Reading a nanobody's interface with a fish ASC protein

The starting design is a nanobody of 113 residues, modelled against apoptosis-associated speck-like protein containing a CARD (ASC) from Clupeoidei, possibly just one domain of it. All structures and binding changes here come from prediction, and none has been measured.

Target sequence: MAVNSLDLLFRTLDDLESEDLKRFRTYLFDSEGNMEGFEPIPKGKLEDSDATDVASKMKEAYGGEGSVKMTLTILRKMNLNNLADKLERDAAESGKREGETVTHSTHAHV

Starting nanobody: DVQLQASGGGSVQAGGSLRLSCVASQNILDQAILGWYRQVPGSQRERVALISPVTLRYAGSVEGRFTISRDNAKNSIYLQMNNLKPEDSAVYYCRAVLDRGYWGQGTQVTVSS

Co-folded model of the target and the binder:
Amino acid sequence: MAVNSLDLLFRTLDDLESEDLKRFRTYLFDSEGNMEGFEPIPKGKLEDSDATDVASKMKEAYGGEGSVKMTLTILRKMNLNNLADKLERDAAESGKREGETVTHSTHAHV
Amino acid sequence: DVQLQASGGGSVQAGGSLRLSCVASQNILDQAILGWYRQVPGSQRERVALISPVTLRYAGSVEGRFTISRDNAKNSIYLQMNNLKPEDSAVYYCRAVLDRGYWGQGTQVTVSS
């Protein structure tokens, strides 16, 4: 199974420290930070959201591809370029072939 | 419209073991982020463990004692809890995140000293 956008988003967001996740959520509801026509997610939906919740809400609001693009944009604005580079690499591998799985210890059967 | 049913809770003495199970109503385990959470009264839900096709993570307080797993053929997620401590007492919830987050019903775990 290929790594889907939800898993990519979650891994990236879960690596954020709590202060950075708070700041990330602020970018999601602050319309000034969204210059590519992406609608902000209402603050009430993001309040006290953990990385899993944020990833799910982004996928719902922006779709798989849009969510990855928005996450990259926000990480770059936050100067978290190492995380953005990692997400960019992981997304390129996932898009190489739909249905491909890169698993190690859980399920290697495709 | 995904439904999750958790079971396997109960009472056990400190040092004991329990295995929690959670059955999903649809075949979604190879696409979802799956997890177990717990909550004591007056506190927020705390993440215990997560598993996905490429991610496996545990809370520091349970690492080495708890094991999350899944069985895609049975649409089931498990939490094996070993060397239980009184502070592990809580209501445990399973969760699946796909197009949105789905929660199971709670199952009570009580660990007596």

Residues are numbered sequentially along each chain, without an antibody numbering scheme. The nanobody sits on a mostly helical surface. Its I33 in CDR1 lies against target L6 and F10, while the backbone of its Q31 hydrogen-bonds to target N4. In CDR2, L50 rests on target F10, V54 meets target V3, D7 and R11, and S52 and T55 hydrogen-bond to target D7. Three binder arginines form salt bridges: framework R47 with target D14, CDR2 R57 with target D14 and D15, and CDR3 R95 with target D53. Also in CDR3, V97 touches target L6, T52 and S56.

Every mutation is in the binder, and each mutant is built from and compared with the best design so far.

Mutant 1. Is I51->A + T55->S + V97->P likely to harm binding?

Result: Yes, it is predicted to be harmful, and the starting design stays. No reliable complex emerges. I51 in CDR2 had no consistent target contact, T55 bonded to target D7, and V97 lay against target L6, T52 and S56. Proline could distort CDR3 and alanine could loosen the support for CDR2, but the effects cannot be separated.

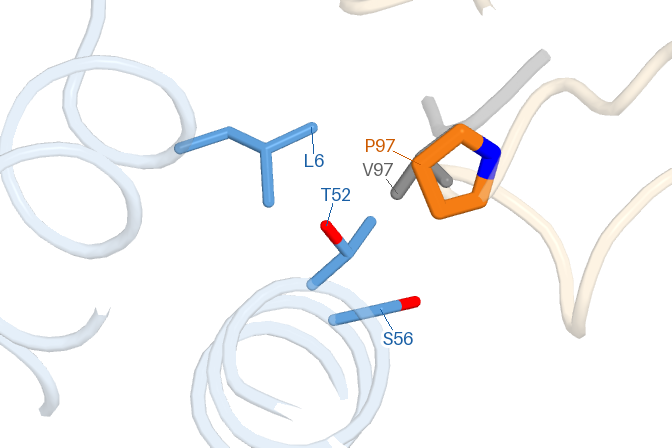
V97->P is overlaid on the earlier pose near target L6, T52 and S56, with the old side chain gray, the new one orange and target residues blue. The close-ups each come from a single predicted structure, whose polar contacts are dashed; the text follows the consensus of the predictions, so the two can differ.

Mutant 2. Does I33->L + T55->S cost anything in binding?

Result: No, it gains predicted binding, and both mutations are kept. L33 preserves the contacts with target L6 and F10 and adds D7 and T52. S55 retains the hydrogen bond to target D7 but gives up threonine's contacts with F10 and R11. Leucine's different branching may fit this patch better, though neither change is tested alone.

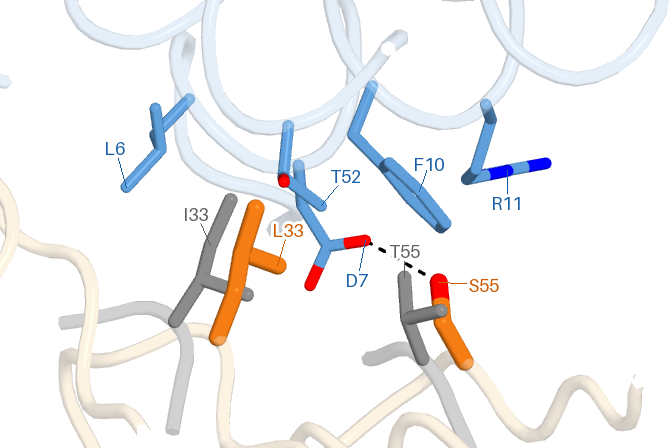
I33->L and T55->S are shown with target L6, D7, F10, R11 and T52.

Mutant 3. Will L50->F + R100->A let the binder engage the target more strongly?

Result: No, less strongly in the model, so both are dropped. F50 meets target F10 just as leucine did, and position 100 in CDR3 only grazes target S56 either way. These contacts do not explain the loss.

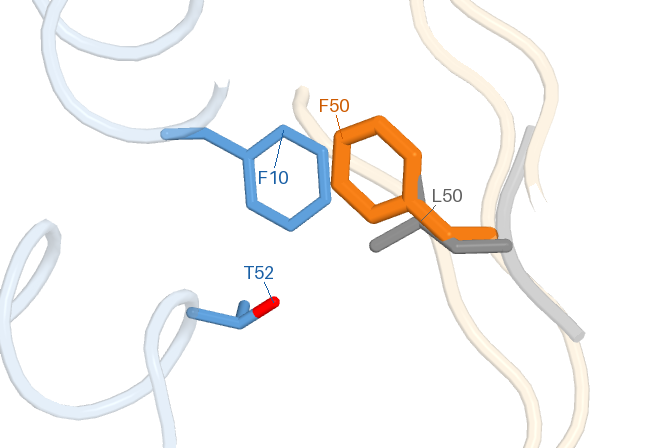
L50->F is shown with target F10 and T52.

Mutant 4. What happens to affinity with V54->W + R57->Y + R100->S?

Result: Predicted affinity falls sharply, and mutant 2 remains the best design so far. The model cannot place the binder with confidence. Tyrosine lacks the charge that paired R57 with target D14 and D15, and tryptophan may crowd target D7, where valine sat. R100 had only a faint contact to lose.

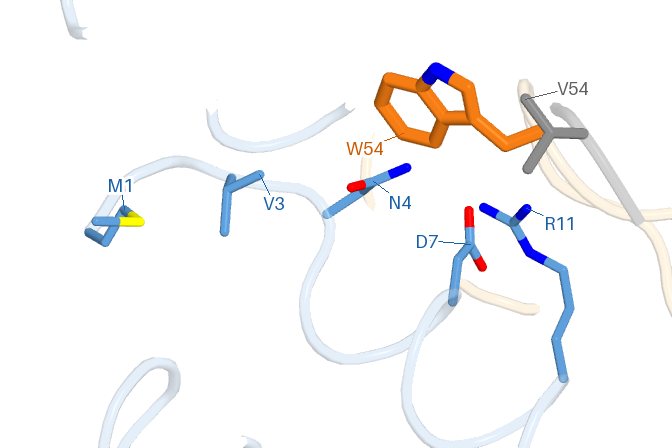
V54->W is shown with target V3, N4, D7 and R11.

Mutant 5. Q31->Y + R57->Q + R100->N would impair recognition of the target. True?

Result: True, predicted recognition is badly impaired, and the mutant is discarded. Its docking is uncertain. Q31 had no stable contact in mutant 2 and R100 very little, so suspicion falls on losing R57's two salt bridges, which neutral glutamine cannot replace.

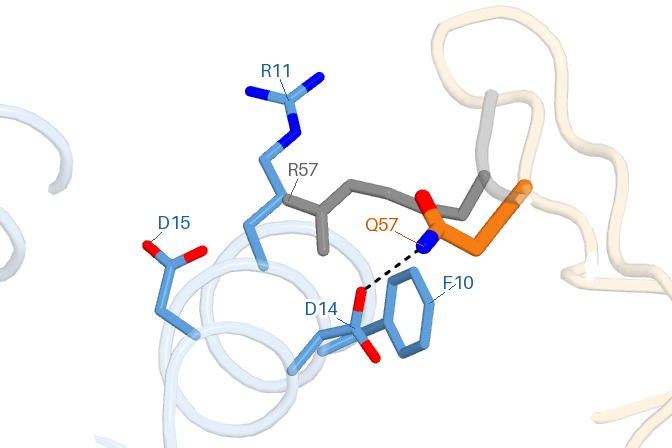
R57->Q is shown with target F10, R11, D14 and D15.

Mutant 6. Is L33->F + L98->F + D99->F likely to harm binding?

Result: Yes, severely by prediction, and none is kept. No dependable binding mode appears. A rigid ring at 33 may not fit among target L6, D7, F10 and T52. In CDR3, L98 only brushed the target, but D99 had a salt bridge to target K59 that phenylalanine cannot make.

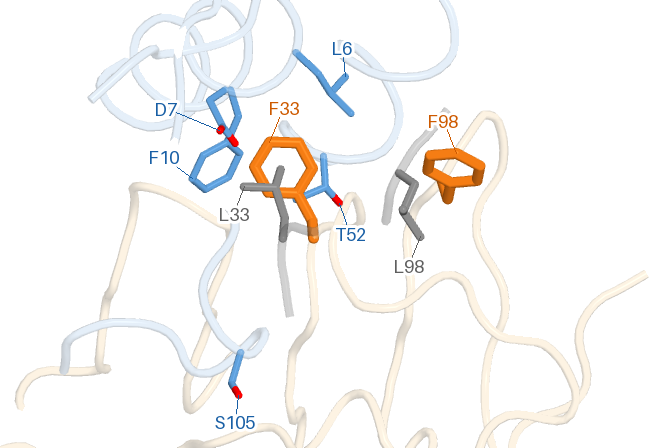
L33->F and L98->F are shown with target L6, D7, F10, T52 and S105.

Mutant 7. Does R95->Y cost anything in binding?

Result: Yes, predicted binding drops, so arginine stays. R95 hydrogen-bonded to target T52 and formed a salt bridge with D53. Tyrosine leans on T52 and offers D53 only a neutral hydrogen bond. Binder R47 and L50 gain contacts with target T52, and V97 with S56, while L33 loses target D7. The charge pair appears to be worth more than the added contacts.

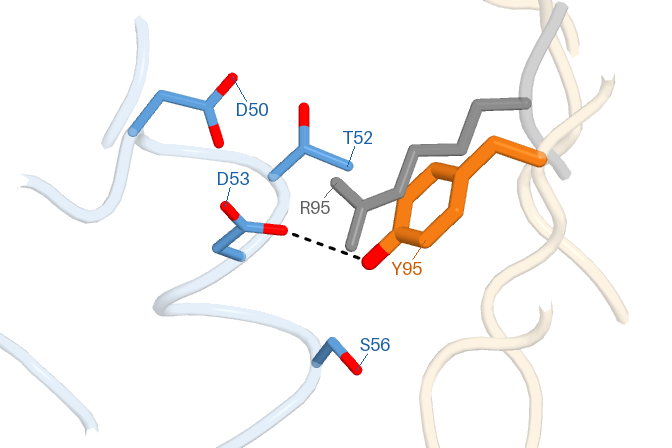
R95->Y is shown with target D50, T52, D53 and S56.

Mutant 8. Will L50->Y + L98->V let the binder engage more strongly?

Result: No, far less strongly in the model, and both are rejected. The complex is no longer well defined. L50 rested on target F10, whereas L98 hardly met target L6 and S56. Together with mutant 3, this suggests that a ring suits position 50 poorly, although both mutants carry a second change.

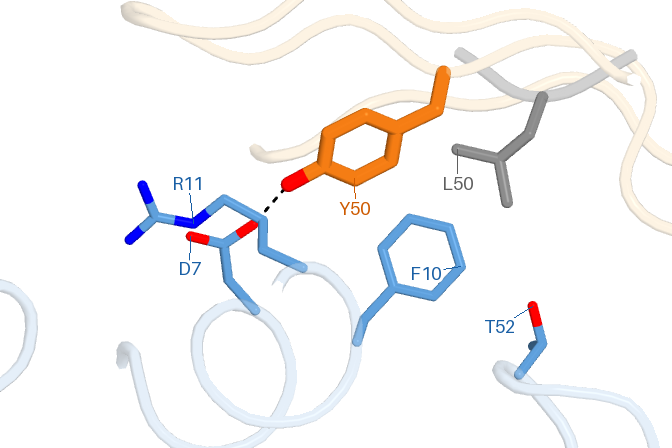
L50->Y is shown with target D7, F10, R11 and T52.

Mutant 9. What happens to affinity with S52->G?

Result: Predicted affinity rises, and G52 is carried forward. Serine's hydrogen bond to target D7 disappears, but binder P53 now lies against target N4 and D7, and V54 trades its packing on D7 for a backbone hydrogen bond. Removing the side chain probably lets CDR2 settle more closely around this aspartate.

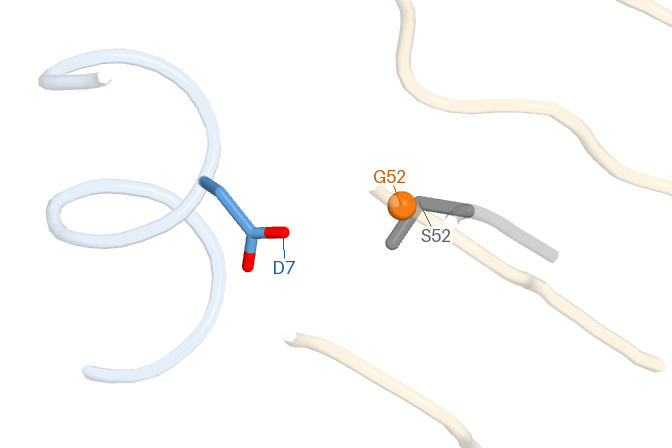
S52->G is shown with target D7.

Mutant 10. S55->Q + R57->D would impair recognition. True?

Result: True, the predicted damage is large, and mutant 9 stays. No trustworthy arrangement is found. S55 held target D7 through both backbone and side chain, and glutamine may be too long for that. Aspartate at 57 would bring negative charge toward the acidic target D14 and D15.

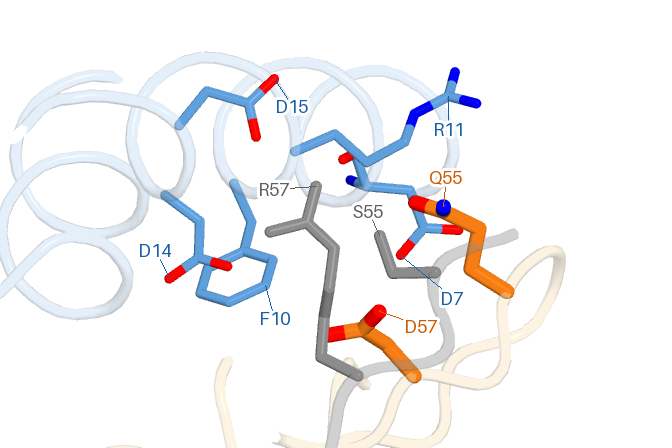
S55->Q and R57->D are shown with target D7, F10, R11, D14 and D15.

Mutant 11. Is P53->S + S55->T + G101->S likely to harm binding?

Result: Yes, it is predicted to be very harmful, and the set is dropped. S53 replaces proline's packing on target N4 and D7 with hydrogen bonds to D7. T55 keeps its side-chain bond to target D7 but loses the backbone bond and the R11 contact. Binder L33 also loses target D7, while R95 gains packing on T52. Position 101 in CDR3 makes no lasting contact in either form. A disturbed fit around target D7 is a plausible cause.

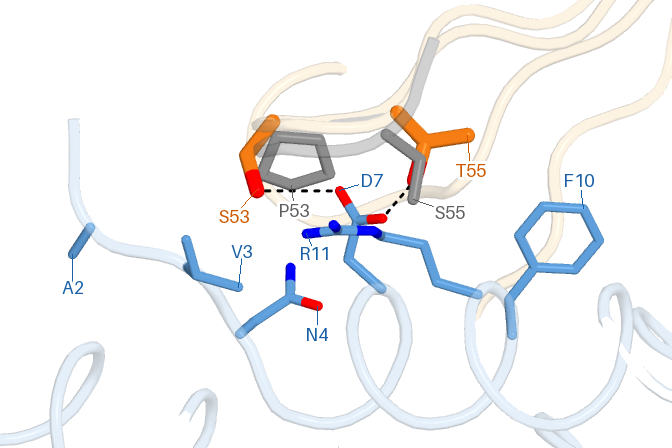
P53->S and S55->T are shown with target N4, D7, F10 and R11.

Mutant 12. Does L33->Q + R100->Q cost anything in binding?

Result: Yes, much predicted binding is lost, and neither is kept. The binder's position becomes uncertain. Glutamine would put a polar amide where leucine covered target L6 and F10, a likelier problem than altering R100's glancing contact with target S56.

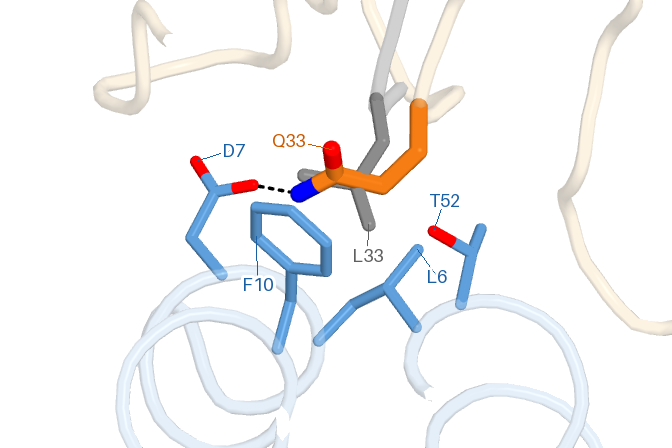
L33->Q is shown with target L6, D7, F10 and T52.

Mutant 13. Will S55->T + L98->E let the binder engage more strongly?

Result: No, far less strongly by prediction, so mutant 9 stands. No convincing complex forms. Threonine's extra methyl may hinder the close approach of position 55 to target D7, consistent with mutant 11. However, glutamate at 98 also adds negative charge near an acidic surface.

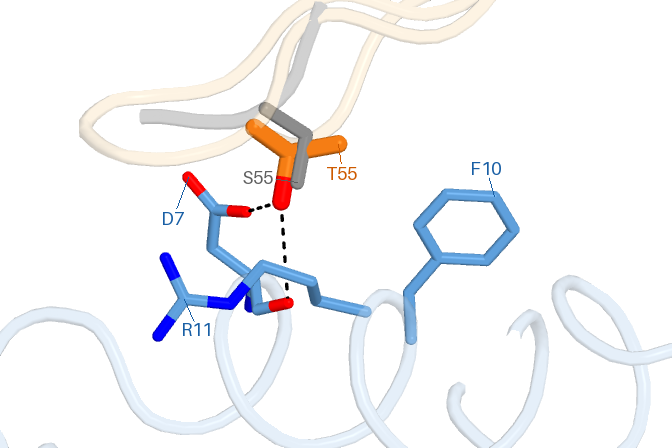
S55->T is shown with target D7, F10 and R11.

Mutant 14. What happens to affinity with Q31->I + V54->I + V97->T?

Result: Predicted affinity rises, and all three are kept. I54 preserves the backbone bond to target D7 and extends its packing from R11 alone to D7, L8 and R11. T97 rests firmly on target T52, which valine only skimmed, and position 31 swaps a faint contact with target N4 for one with L6. Fuller packing may explain the gain, but no single mutation can claim it.

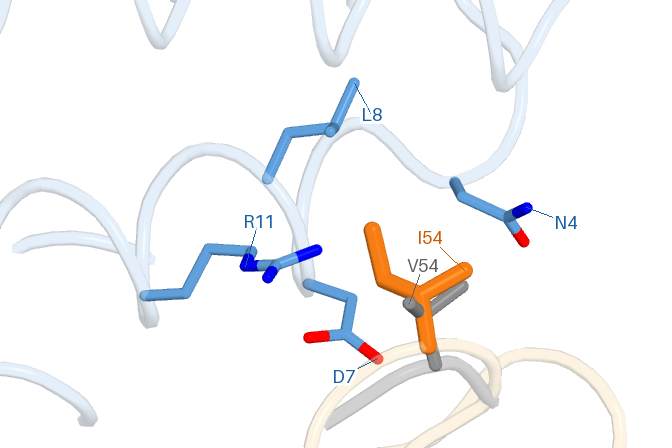
V54->I is shown with target N4, D7, L8 and R11.

Mutant 15. G101->S would impair recognition. True?

Result: Not true; predicted recognition improves, and S101 is kept. Glycine made no regular contact, whereas serine hydrogen-bonds to target D53, which probably accounts for the gain. Binder R95 shifts from bonding with target T52 to packing against it. The same mutation appeared in mutant 11, so that loss more likely came from its CDR2 changes.

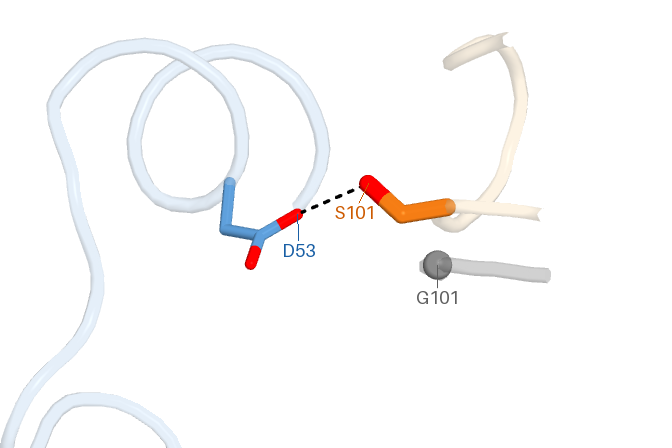
G101->S is shown with target D53.

Mutant 16. Is P53->Q likely to harm binding?

Result: No, it is predicted to be about neutral, and proline stays. Glutamine still touches target N4 and hydrogen-bonds to it, while its backbone bonds to target D7. Binder S55 loses its contact with target R11, and binder R57 no longer sits close to that like charge. The gains and losses seem to cancel.

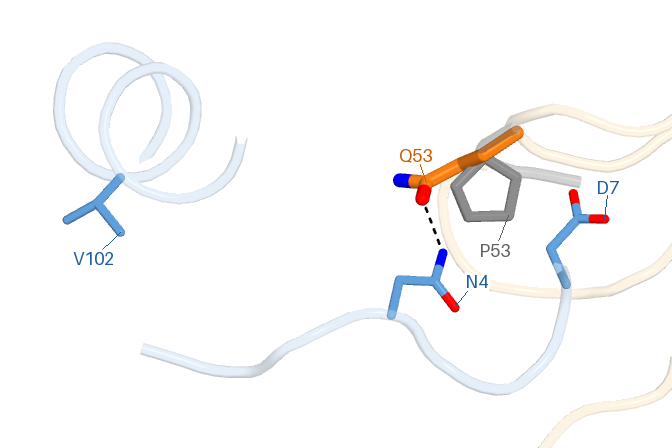
P53->Q is shown with target N4, D7 and V102.

Mutant 17. Does R57->E cost anything in binding?

Result: Yes, the predicted loss is large, and arginine stays. R57 lay against target F10 and paired with D14 and D15, despite the nearby positive R11. Glutamate loses those contacts and places a like charge beside target D14. This single change supports the reading of mutants 4, 5 and 10, that position 57 needs its positive charge.

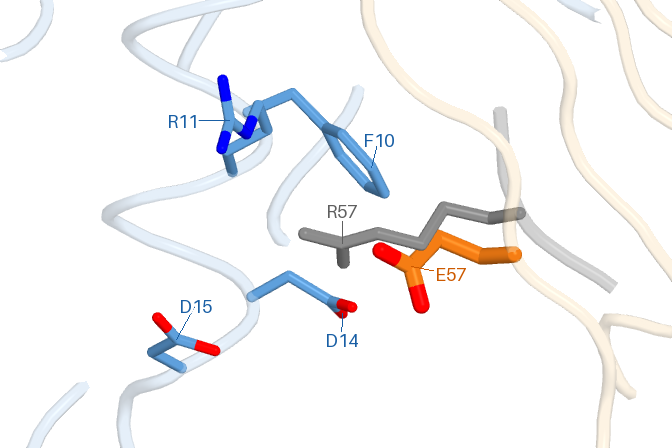
R57->E is shown with target F10, R11, D14 and D15.

The best design overall is mutant 15, carrying Q31->I + I33->L + S52->G + V54->I + T55->S + V97->T + G101->S. Its interface is modelled with confidence, and its predicted binding is far better than the starting design's.

Final nanobody: DVQLQASGGGSVQAGGSLRLSCVASQNILDIALLGWYRQVPGSQRERVALIGPISLRYAGSVEGRFTISRDNAKNSIYLQMNNLKPEDSAVYYCRATLDRSYWGQGTQVTVSS

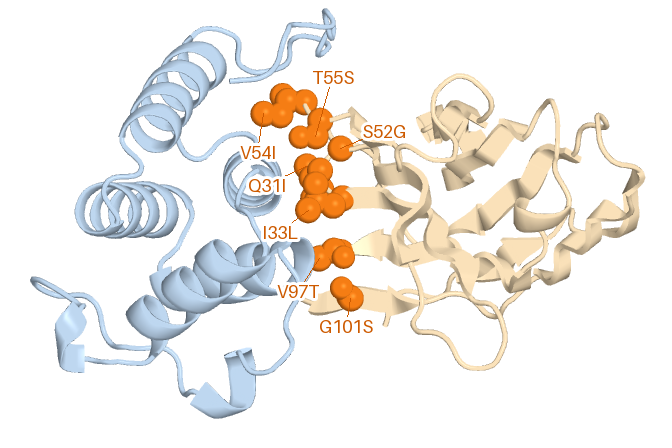
The final complex is shown with the target pale blue, the binder pale orange and side chains that differ from the start as orange spheres.

The predictions favor a binder that meets this target's acidic patches with positive charge: R57, alongside R47, at the target D14 and D15 patch, and R95 at target D50 and D53. Between them, they favor leucines at 33 and 50 over the hydrophobic patch of target L6 and F10. Around target D7, they favor a close-fitting CDR2, with glycine at 52, a branched aliphatic residue at 54 and a small serine at 55, while 53 accepts proline or glutamine. In CDR3, the favored design has T97 against target T52, the backbone of residues 98 to 100 bonded to target S56, and a small hydroxyl at 101 reaching target D53.

The clearest things to avoid are an acid at 57 and the loss of charge at 95. Aromatic rings at 33, 50 or 54, a polar residue at 33 and anything larger than serine at 55 also look unfavorable, though that evidence comes from combined mutations.